Reshaping a helical minibinder against a DUF2442 domain

The starting design is an 87-residue helical minibinder set against a DUF2442 domain-containing protein from Spirosomataceae. Every structure and binding outcome here is a computer prediction, with nothing measured.

Target: MTFPAITSVGGLGKYKLYITFADGVEGEVDLKHLADRGVFKIWEEQDIFDKVYIDPDTKSIAWNEQIDLCPDTFYLELRKMTFQEWQQQTNSYAYH

Starting binder: HRLTRKEARAIARELIYNPEALARFLEEAGDDERARLIRRAFRIEFAAVLFDEKESRDLVSRVRAVSPEAARRAEEFLEEGRRFLEQ

Backbone model:
């Protein structure tokens, strides 16, 4: 089971990102609900949210060595699917 | 005791999309350093899942399908992750 690779990420301000994937899926995701939580407070404290990048080793959406997010969950968000739904459409025979 | 940040993230990615692996981790992992590093990586990298009701329910449902006994542990695991991020 393989998700399309992330191809670009950019900050849009206000804790929003624009993300593109290798299969042409793209769109905006809103991360404001994380901005006041735990390690993610650094986004405001150091004004680094828009300095987001793709980590070349992990292919994560990253801000530094300690703070990153897996792009696959945002792929599912942009497709408006749960993982189970995605798995059923891309893999083959559905299970219960 | 050399689990790197990159290795912990790779394991976390395996756990979130492999419900049998996650169930086994929830049933067998203790509080040693390896387990703590994996939990931390999971909670940070998948924070968006922890605070999304639909995605959280989907994750628990996947675990329940392979191990009904582990489903309650999965609910607790997600709640612990949310508390971790409340700081």
């Amino acid at each position: 089971m393989t998700f399309p690779a992330i191809t670009s990420v950019g900050g849009l301000g206000k804790y929003k990102l624009y993300i593109t994937f290798a299969d042409g899926v793209e769109g905006e995701v809103d991360l404001k609900h994380l901005a006041d939580r735990g390690v993610f407070k650094i986004w405001e404290e150091q004004d680094i949210f828009d300095k987001v990048y793709i980590d070349p080793d992990t292919k994560s959406i990253a801000w530094n060595e300690q703070i990153d997010l897996c792009p696959d969950t945002f792929y599912l968000e942009l497709r408006k699917m749960t993982f189970q739904e995605w798995q059923q459409q891309t893999n083959s025979y559905a299970y219960h | 005791h050399r689990l790197t940040r990159k290795e912990a993230r790779a394991i976390a990615r395996e756990l979130i999309y492999n419900p049998e692996a996650l169930a086994r981790f929830l049933e067998e992992a203790g509080d040693d350093e390896r387990a703590r590093l994996i939990r931390r990586a999971f909670r940070i990298e998948f924070a968006a899942v922890l605070f999304d009701e639909k995605e959280s329910r989907d994750l628990v449902s996947r675990v329940r399908a392979v191990s009904p006994e582990a489903a309650r542990r999965a609910e607790e695991f997600l709640e612990e992750g949310r508390r971790f991020l409340e700081q």

Binder helix 3 lies across target L34, V39, F40, C70, T73 and F74, with E45 hydrogen bonding backbone to backbone with target C70. Helix 1 reaches target E65, D68 and D72, helix 4 meets target T82 through Q84, and helix 5 touches target R37, G38 and F40. Each design is built on the best so far, the reference, and compared with it.

The first design is I44->F/D58->L. Binder I44 rests on target V39, while D58 hydrogen bonds to target Q84 and the F83 backbone. With these replacements, the predicted complex is far weaker. No reliable pose emerges, so any explanation is tentative, but leucine cannot make aspartate's side-chain hydrogen bonds.

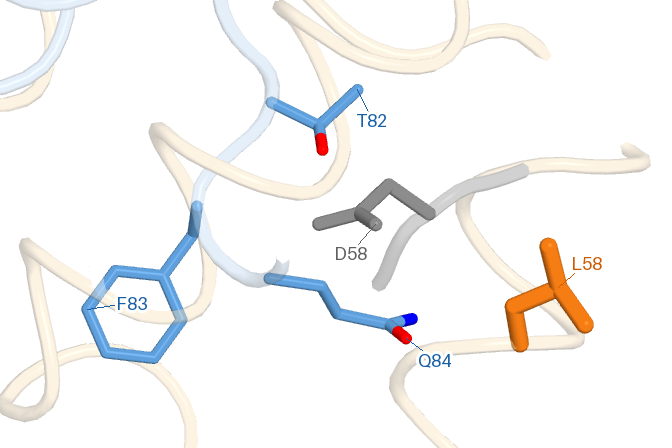
D58->L, with the variant laid onto the earlier pose, near target T82, F83 and Q84 (old side chain gray, new orange, target blue). Here and below, any dashes link polar atoms that lie close in one sampled model; the text goes by what most predictions agree on, which may be fewer bonds.

In K6->R/F51->H, the original lysine grazes target D57 and T58, and the phenylalanine lies against target L34 and R37. This binder is predicted to stick far worse than the reference. H51 keeps those neighbors and adds target H33, but binder E45 and D58 lose hydrogen bonds elsewhere. The local contacts do little to explain so large a drop.

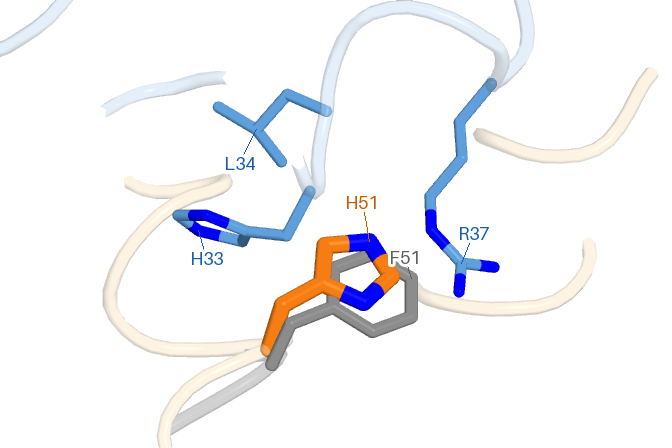
F51->H beside target H33, L34 and R37.

Next is Y17->R/E45->R. Binder Y17 touches target F3, D72 and F83, and E45 hydrogen bonds to target S60 while sitting near the like-charged D68. The pair produces about equivalent predicted binding. R17 forms a salt bridge with target D72 and R45 with D68, but binder R13 loses its hydrogen bonds to target T58 and S60, which may offset the gain.

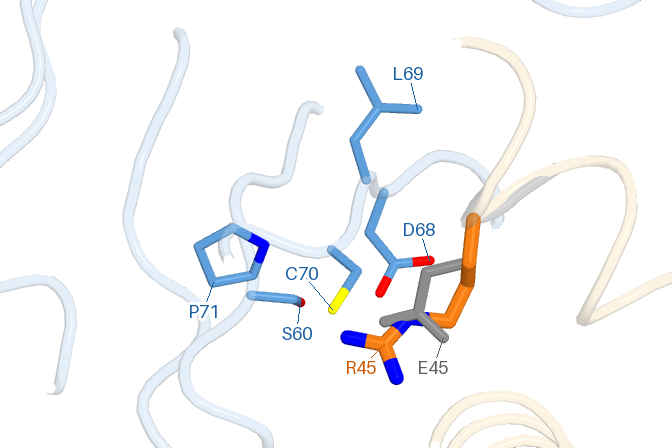
E45->R among target S60, D68, L69, C70 and P71.

A48->F/R62->Y/E86->Y puts aromatic rings where the binder touches target F74, leans on F83 and Q84, and pairs with R37, respectively. I'd call it a heavy loser for predicted binding. The complex has no dependable pose. Crowding at the small alanine site is plausible, though any of the replacements could be responsible.

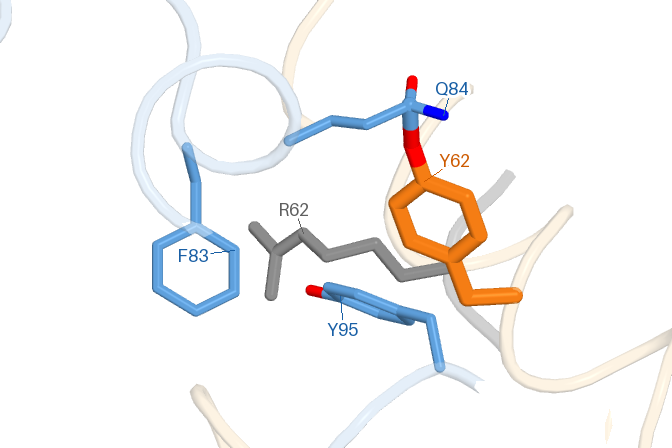
R62->Y near target F83, Q84 and Y95.

R40->H/I44->A changes the binder residues beside target V39, which R40 skims and I44 contacts properly. This form is predicted to perform far worse than the reference. H40 has no lasting contact, A44 only brushes target D68 and L69, and binder R9 loses its bond to the target E65 backbone. Alanine may be too short to fill the space.

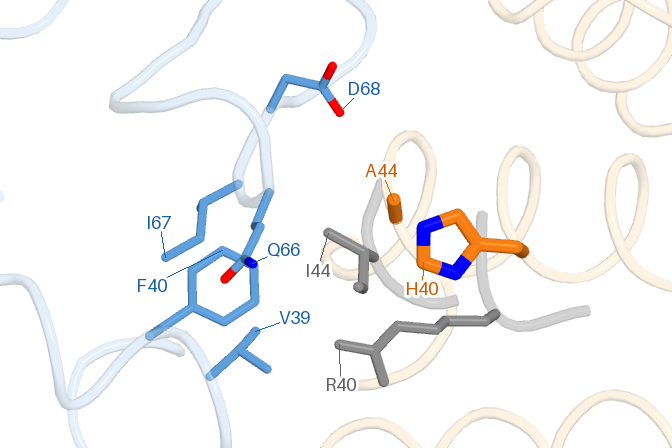
I44->A and R40->H with target V39, F40, Q66, I67 and D68.

E45->R/R62->T again replaces the glutamate near target D68, along with the arginine lying on target F83 and Q84. It is a large predicted setback. This time R45 makes no salt bridge, and T62 reaches only Q84. Since R45 was tolerated earlier, I suspect the shortened 62, although the earlier partner, R17, could have masked a cost.

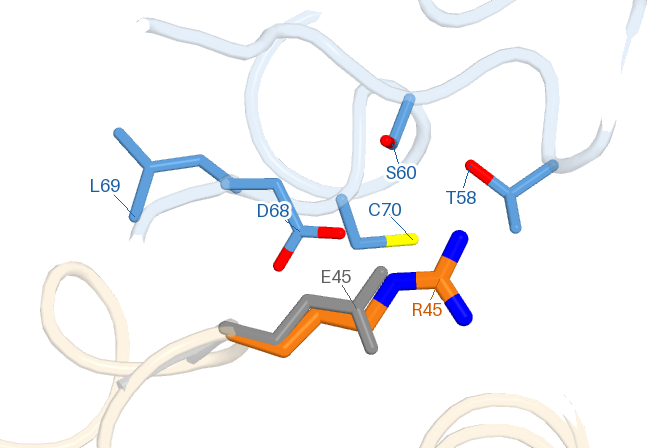
E45->R with target T58, S60, D68, L69 and C70.

I44->V/D58->Q/S61->T alters the contact with target V39 and the binder's hydrogen-bond partners for target Q84. The modelled complex is far weaker. V44 makes only glancing contacts, Q58 and T61 make none that persist, and binder R62 leaves target F83. Helix 4 appears to lose its grip.

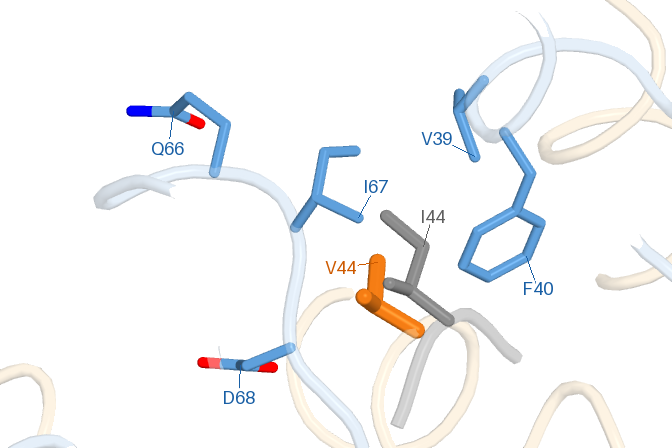
I44->V with target V39, F40, Q66, I67 and D68.

I16->F/Y17->R works on helix 1, where I16 has no regular contact and Y17 touches target F3, D72 and F83. This binder is predicted to stick better, and it becomes the reference. F16 now lies against target F83, while R17 also touches F83 and pairs with D72. An added ring and a complementary charge plausibly suit this part-aromatic, part-acidic patch, though their shares cannot be separated.

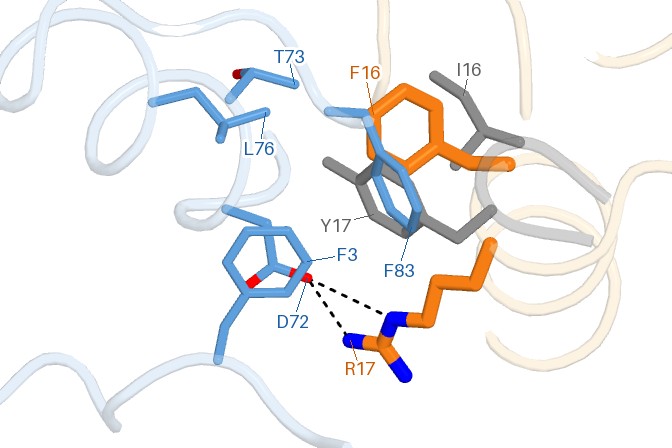
Y17->R and I16->F with target F3, D72, T73, L76 and F83.

In A47->P/F51->Q, the alanine sits against target L34 and F40, and the phenylalanine against L34 and R37. Predicted binding is about equivalent. P47 extends the hydrophobic contact to target L69, while Q51 hardly engages, so a gain and a loss may cancel.

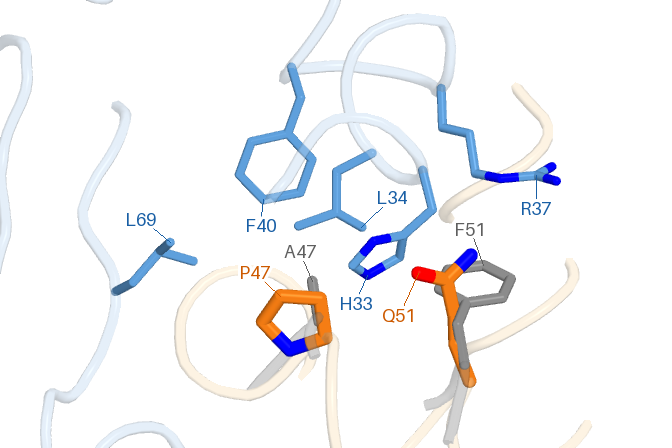
A47->P and F51->Q with target H33, L34, R37, F40 and L69.

E45->S/A48->D/E55->K replaces the glutamate near target D68, the alanine on target F74, and a glutamate that skims target L76 and M81 through F83. I'd call it a predicted winner, and all three replacements pass into the new reference. S45 hydrogen bonds to target D68 and keeps the C70 backbone bond, D48 hydrogen bonds to target T73, and K55 pairs with target E77. Binder K6 also gains a salt bridge to target D55, while F16 leaves F83. Trading charge repulsion for polar partnerships probably helps, but no replacement is tested alone.

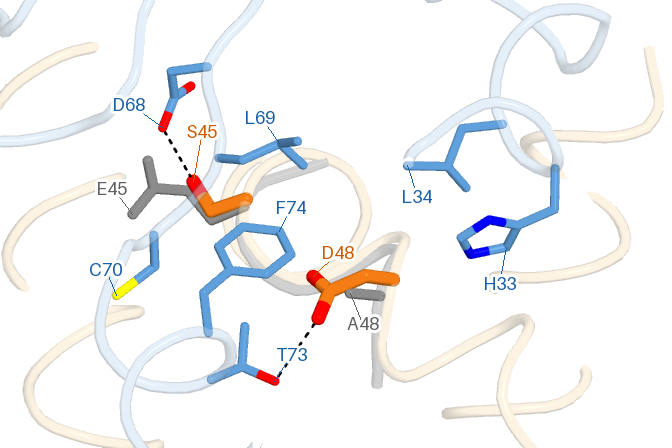
E45->S and A48->D with target H33, L34, D68, L69, C70, T73 and F74.

With I44->M/L85->Q, the starting points are an isoleucine that now only skirts target V39 and its surroundings, and a leucine resting on target F40. This form is predicted to perform on a par with the reference. M44 reaches V39, and Q85 gives up F40 but retains the backbone bond to target G38, which needs no particular side chain.

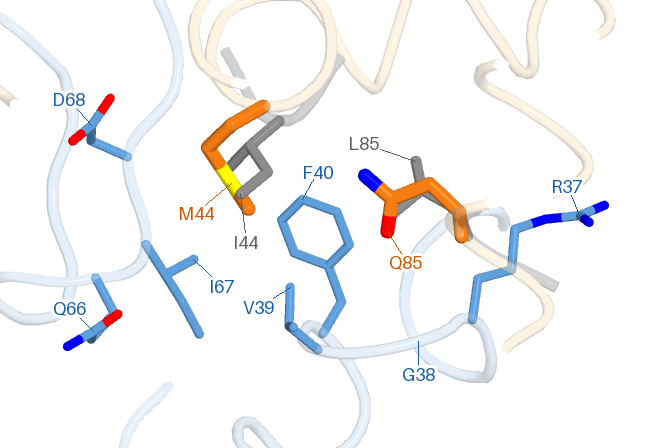
I44->M and L85->Q with target R37 through F40 and Q66 through D68.

S45->E/K55->L replaces the binder's partners for target D68 and E77. It is a predicted setback. E45 regains target S60 but again puts negative charge beside D68, and L55 cannot form the salt bridge. Either could account for the decline.

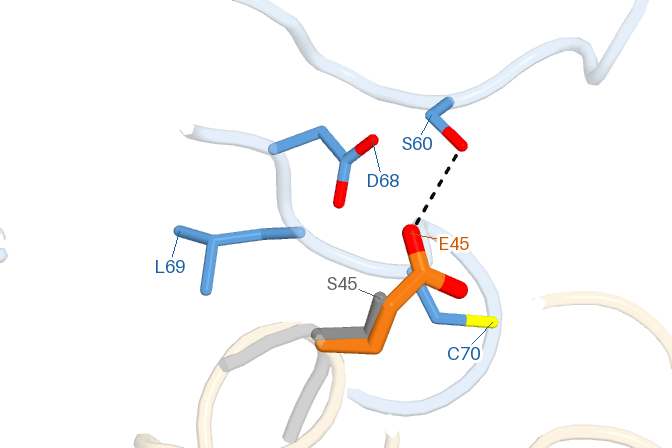
S45->E with target S60, D68, L69 and C70.

S45->T/D58->E makes conservative changes to the serine bonded to target D68 and the aspartate bonded to the target F83 backbone. The predicted complex is essentially no different. T45 keeps the D68 bond and adds packing on target L69 and C70. E58 lies against target T82 and F83 without the backbone bond, which therefore seems dispensable here.

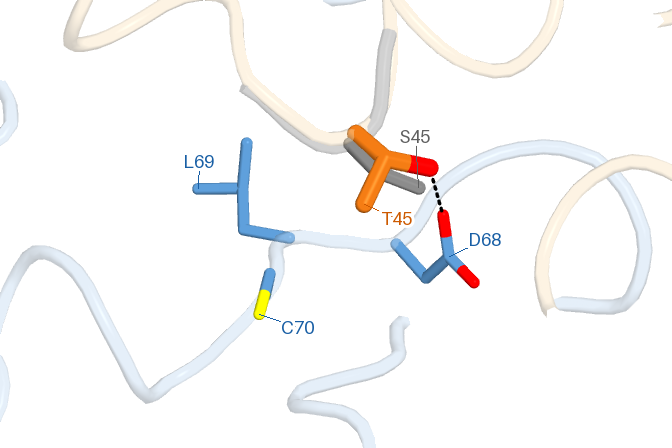
S45->T with target D68, L69 and C70.

S45->N/D58->F changes the same partners of target D68 and F83. This binder is predicted to stick far worse. N45 preserves serine's hydrogen bonds, whereas F58 touches only target T82, and binder P19 loses its contact with target F83. That points toward the ring at 58, without proving it.

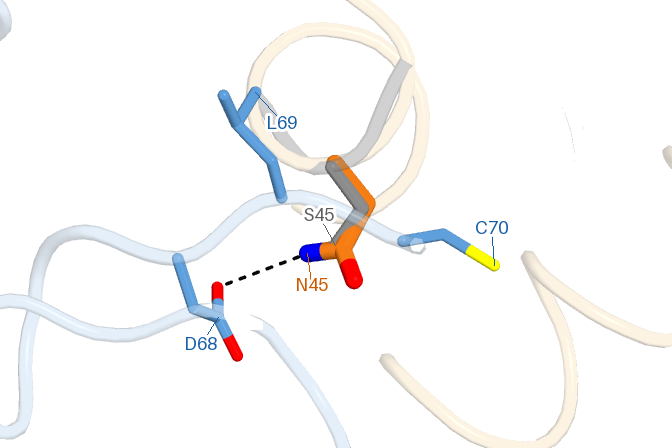
S45->N with target D68, L69 and C70.

In R5->K/I44->T, the arginine lies on target Q66 and the isoleucine lightly touches the area around target V39 and F40. The pair produces looser predicted binding. Both new residues make only faint contact, and binder L85 comes off target F40. Threonine may be too small and polar for this spot.

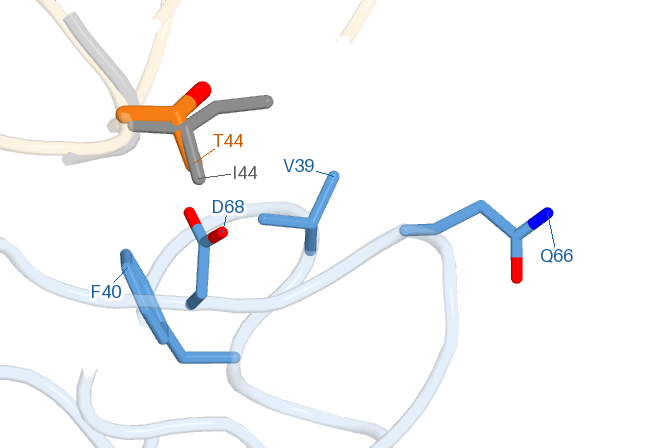
I44->T with target V39, F40, Q66 and D68.

F16->L/P19->L/F51->H changes binder residues that cover target D72, T73 and L76, target F83, and target L34 and R37, respectively. I'd call it a heavy loser in the prediction. With no trustworthy pose, the cause stays open, though H51 has accompanied a large drop before.

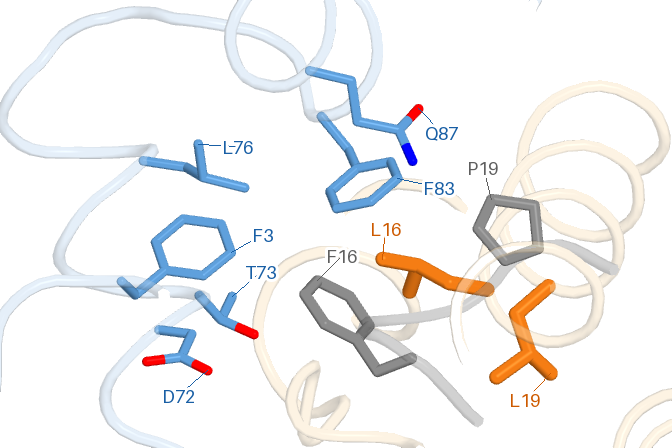
F16->L and P19->L with target F3, D72, T73, L76, F83 and Q87.

A47->P/F51->E/K55->E revisits the binder residues around target L34, F40 and R37, and reverses the charge facing target E77. This form is predicted to perform about as well as the reference. P47 again reaches target L69, and E51 pairs with R37, perhaps compensating as E55 loses E77. The K55 salt bridge thus looks nonessential, which casts more suspicion on E45 in the S45->E/K55->L decline.

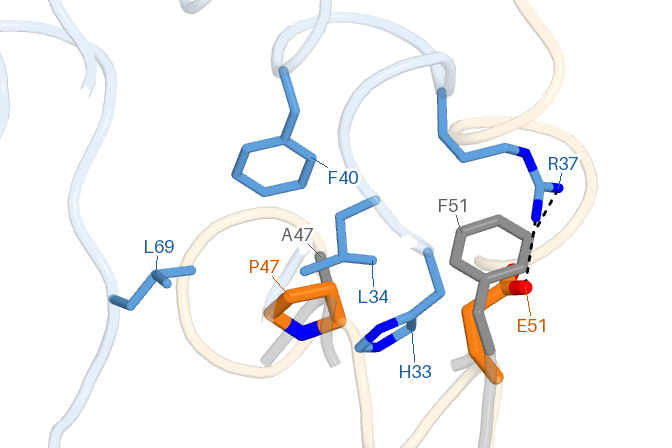
A47->P and F51->E with target H33, L34, R37, F40 and L69.

In R40->M/F46->M/E86->A, the phenylalanine covers target C70, while the arginine and glutamate merely brush target V39 and R37. The change is neutral for predicted binding. M46 still covers C70, and M40 and A86 hold no contact. Binder S45 loses its bond to target D68 without evident cost, so avoiding repulsion there may matter more than the bond itself.

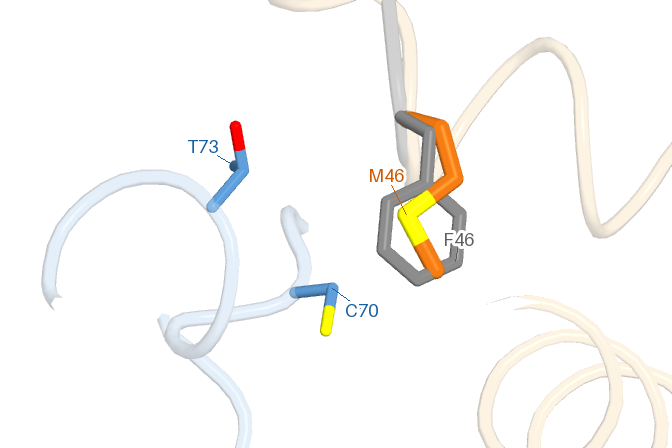
F46->M with target C70 and T73.

R17->P/D48->Q/F51->H replaces the binder's salt bridge to target D72, its hydrogen bond to target T73, and the ring on target L34 and R37. The predicted complex is far weaker. P17 touches target F83 but has no charge, Q48 keeps only F74, and H51 keeps only R37. Several losses coincide, and proline may also distort helix 1.

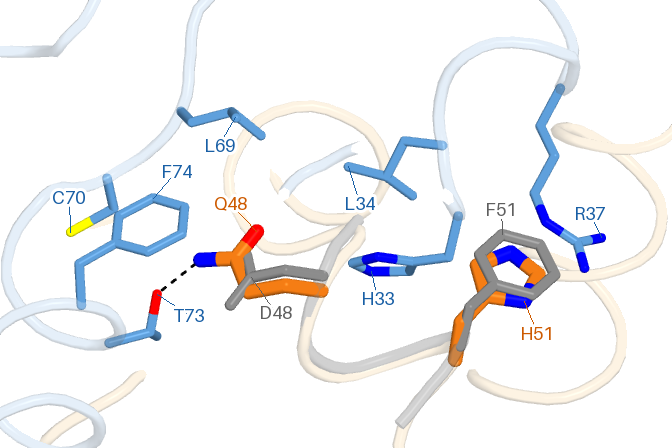
D48->Q and F51->H with target H33, L34, R37, L69, C70, T73 and F74.

The best design overall carries I16->F/Y17->R/E45->S/A48->D/E55->K. It is predicted to bind far better than the start, with a confidently modelled interface.

Final binder: HRLTRKEARAIARELFRNPEALARFLEEAGDDERARLIRRAFRISFADVLFDEKKSRDLVSRVRAVSPEAARRAEEFLEEGRRFLEQ

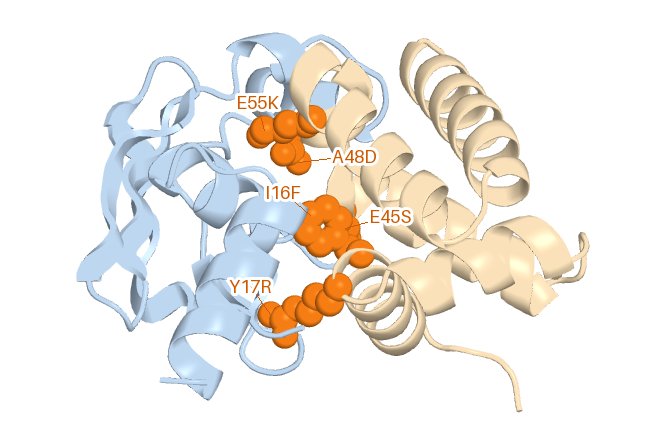
The whole final complex, target pale blue and binder pale orange, with side chains that differ from the start as orange spheres.

The predictions favor a binder that meets this target's acidic surface with positive charge: R9 at target D68, and R13 and R17 at target D72, with a phenylalanine at 16 beside them. K55 suits target E77 but can be given up. Helix 3 carries the center, where binder 45 bonds to the target C70 backbone and does best as serine or threonine. Aspartate at 48 suits target T73, alanine or proline at 47 fits target L34 and F40, and phenylalanine or methionine at 46 covers C70. The predictions also favor isoleucine or methionine at 44, an acidic residue at 58, and keeping R62 against target F83.

They disfavor an acid at 45 beside target D68, smaller residues or phenylalanine at 44, and uncharged replacements at 58. Histidine at 51 appears only in designs predicted to be far weaker, whereas glutamine and glutamate are tolerated there alongside P47. Because every design combines replacements, these preferences for individual positions remain inferences.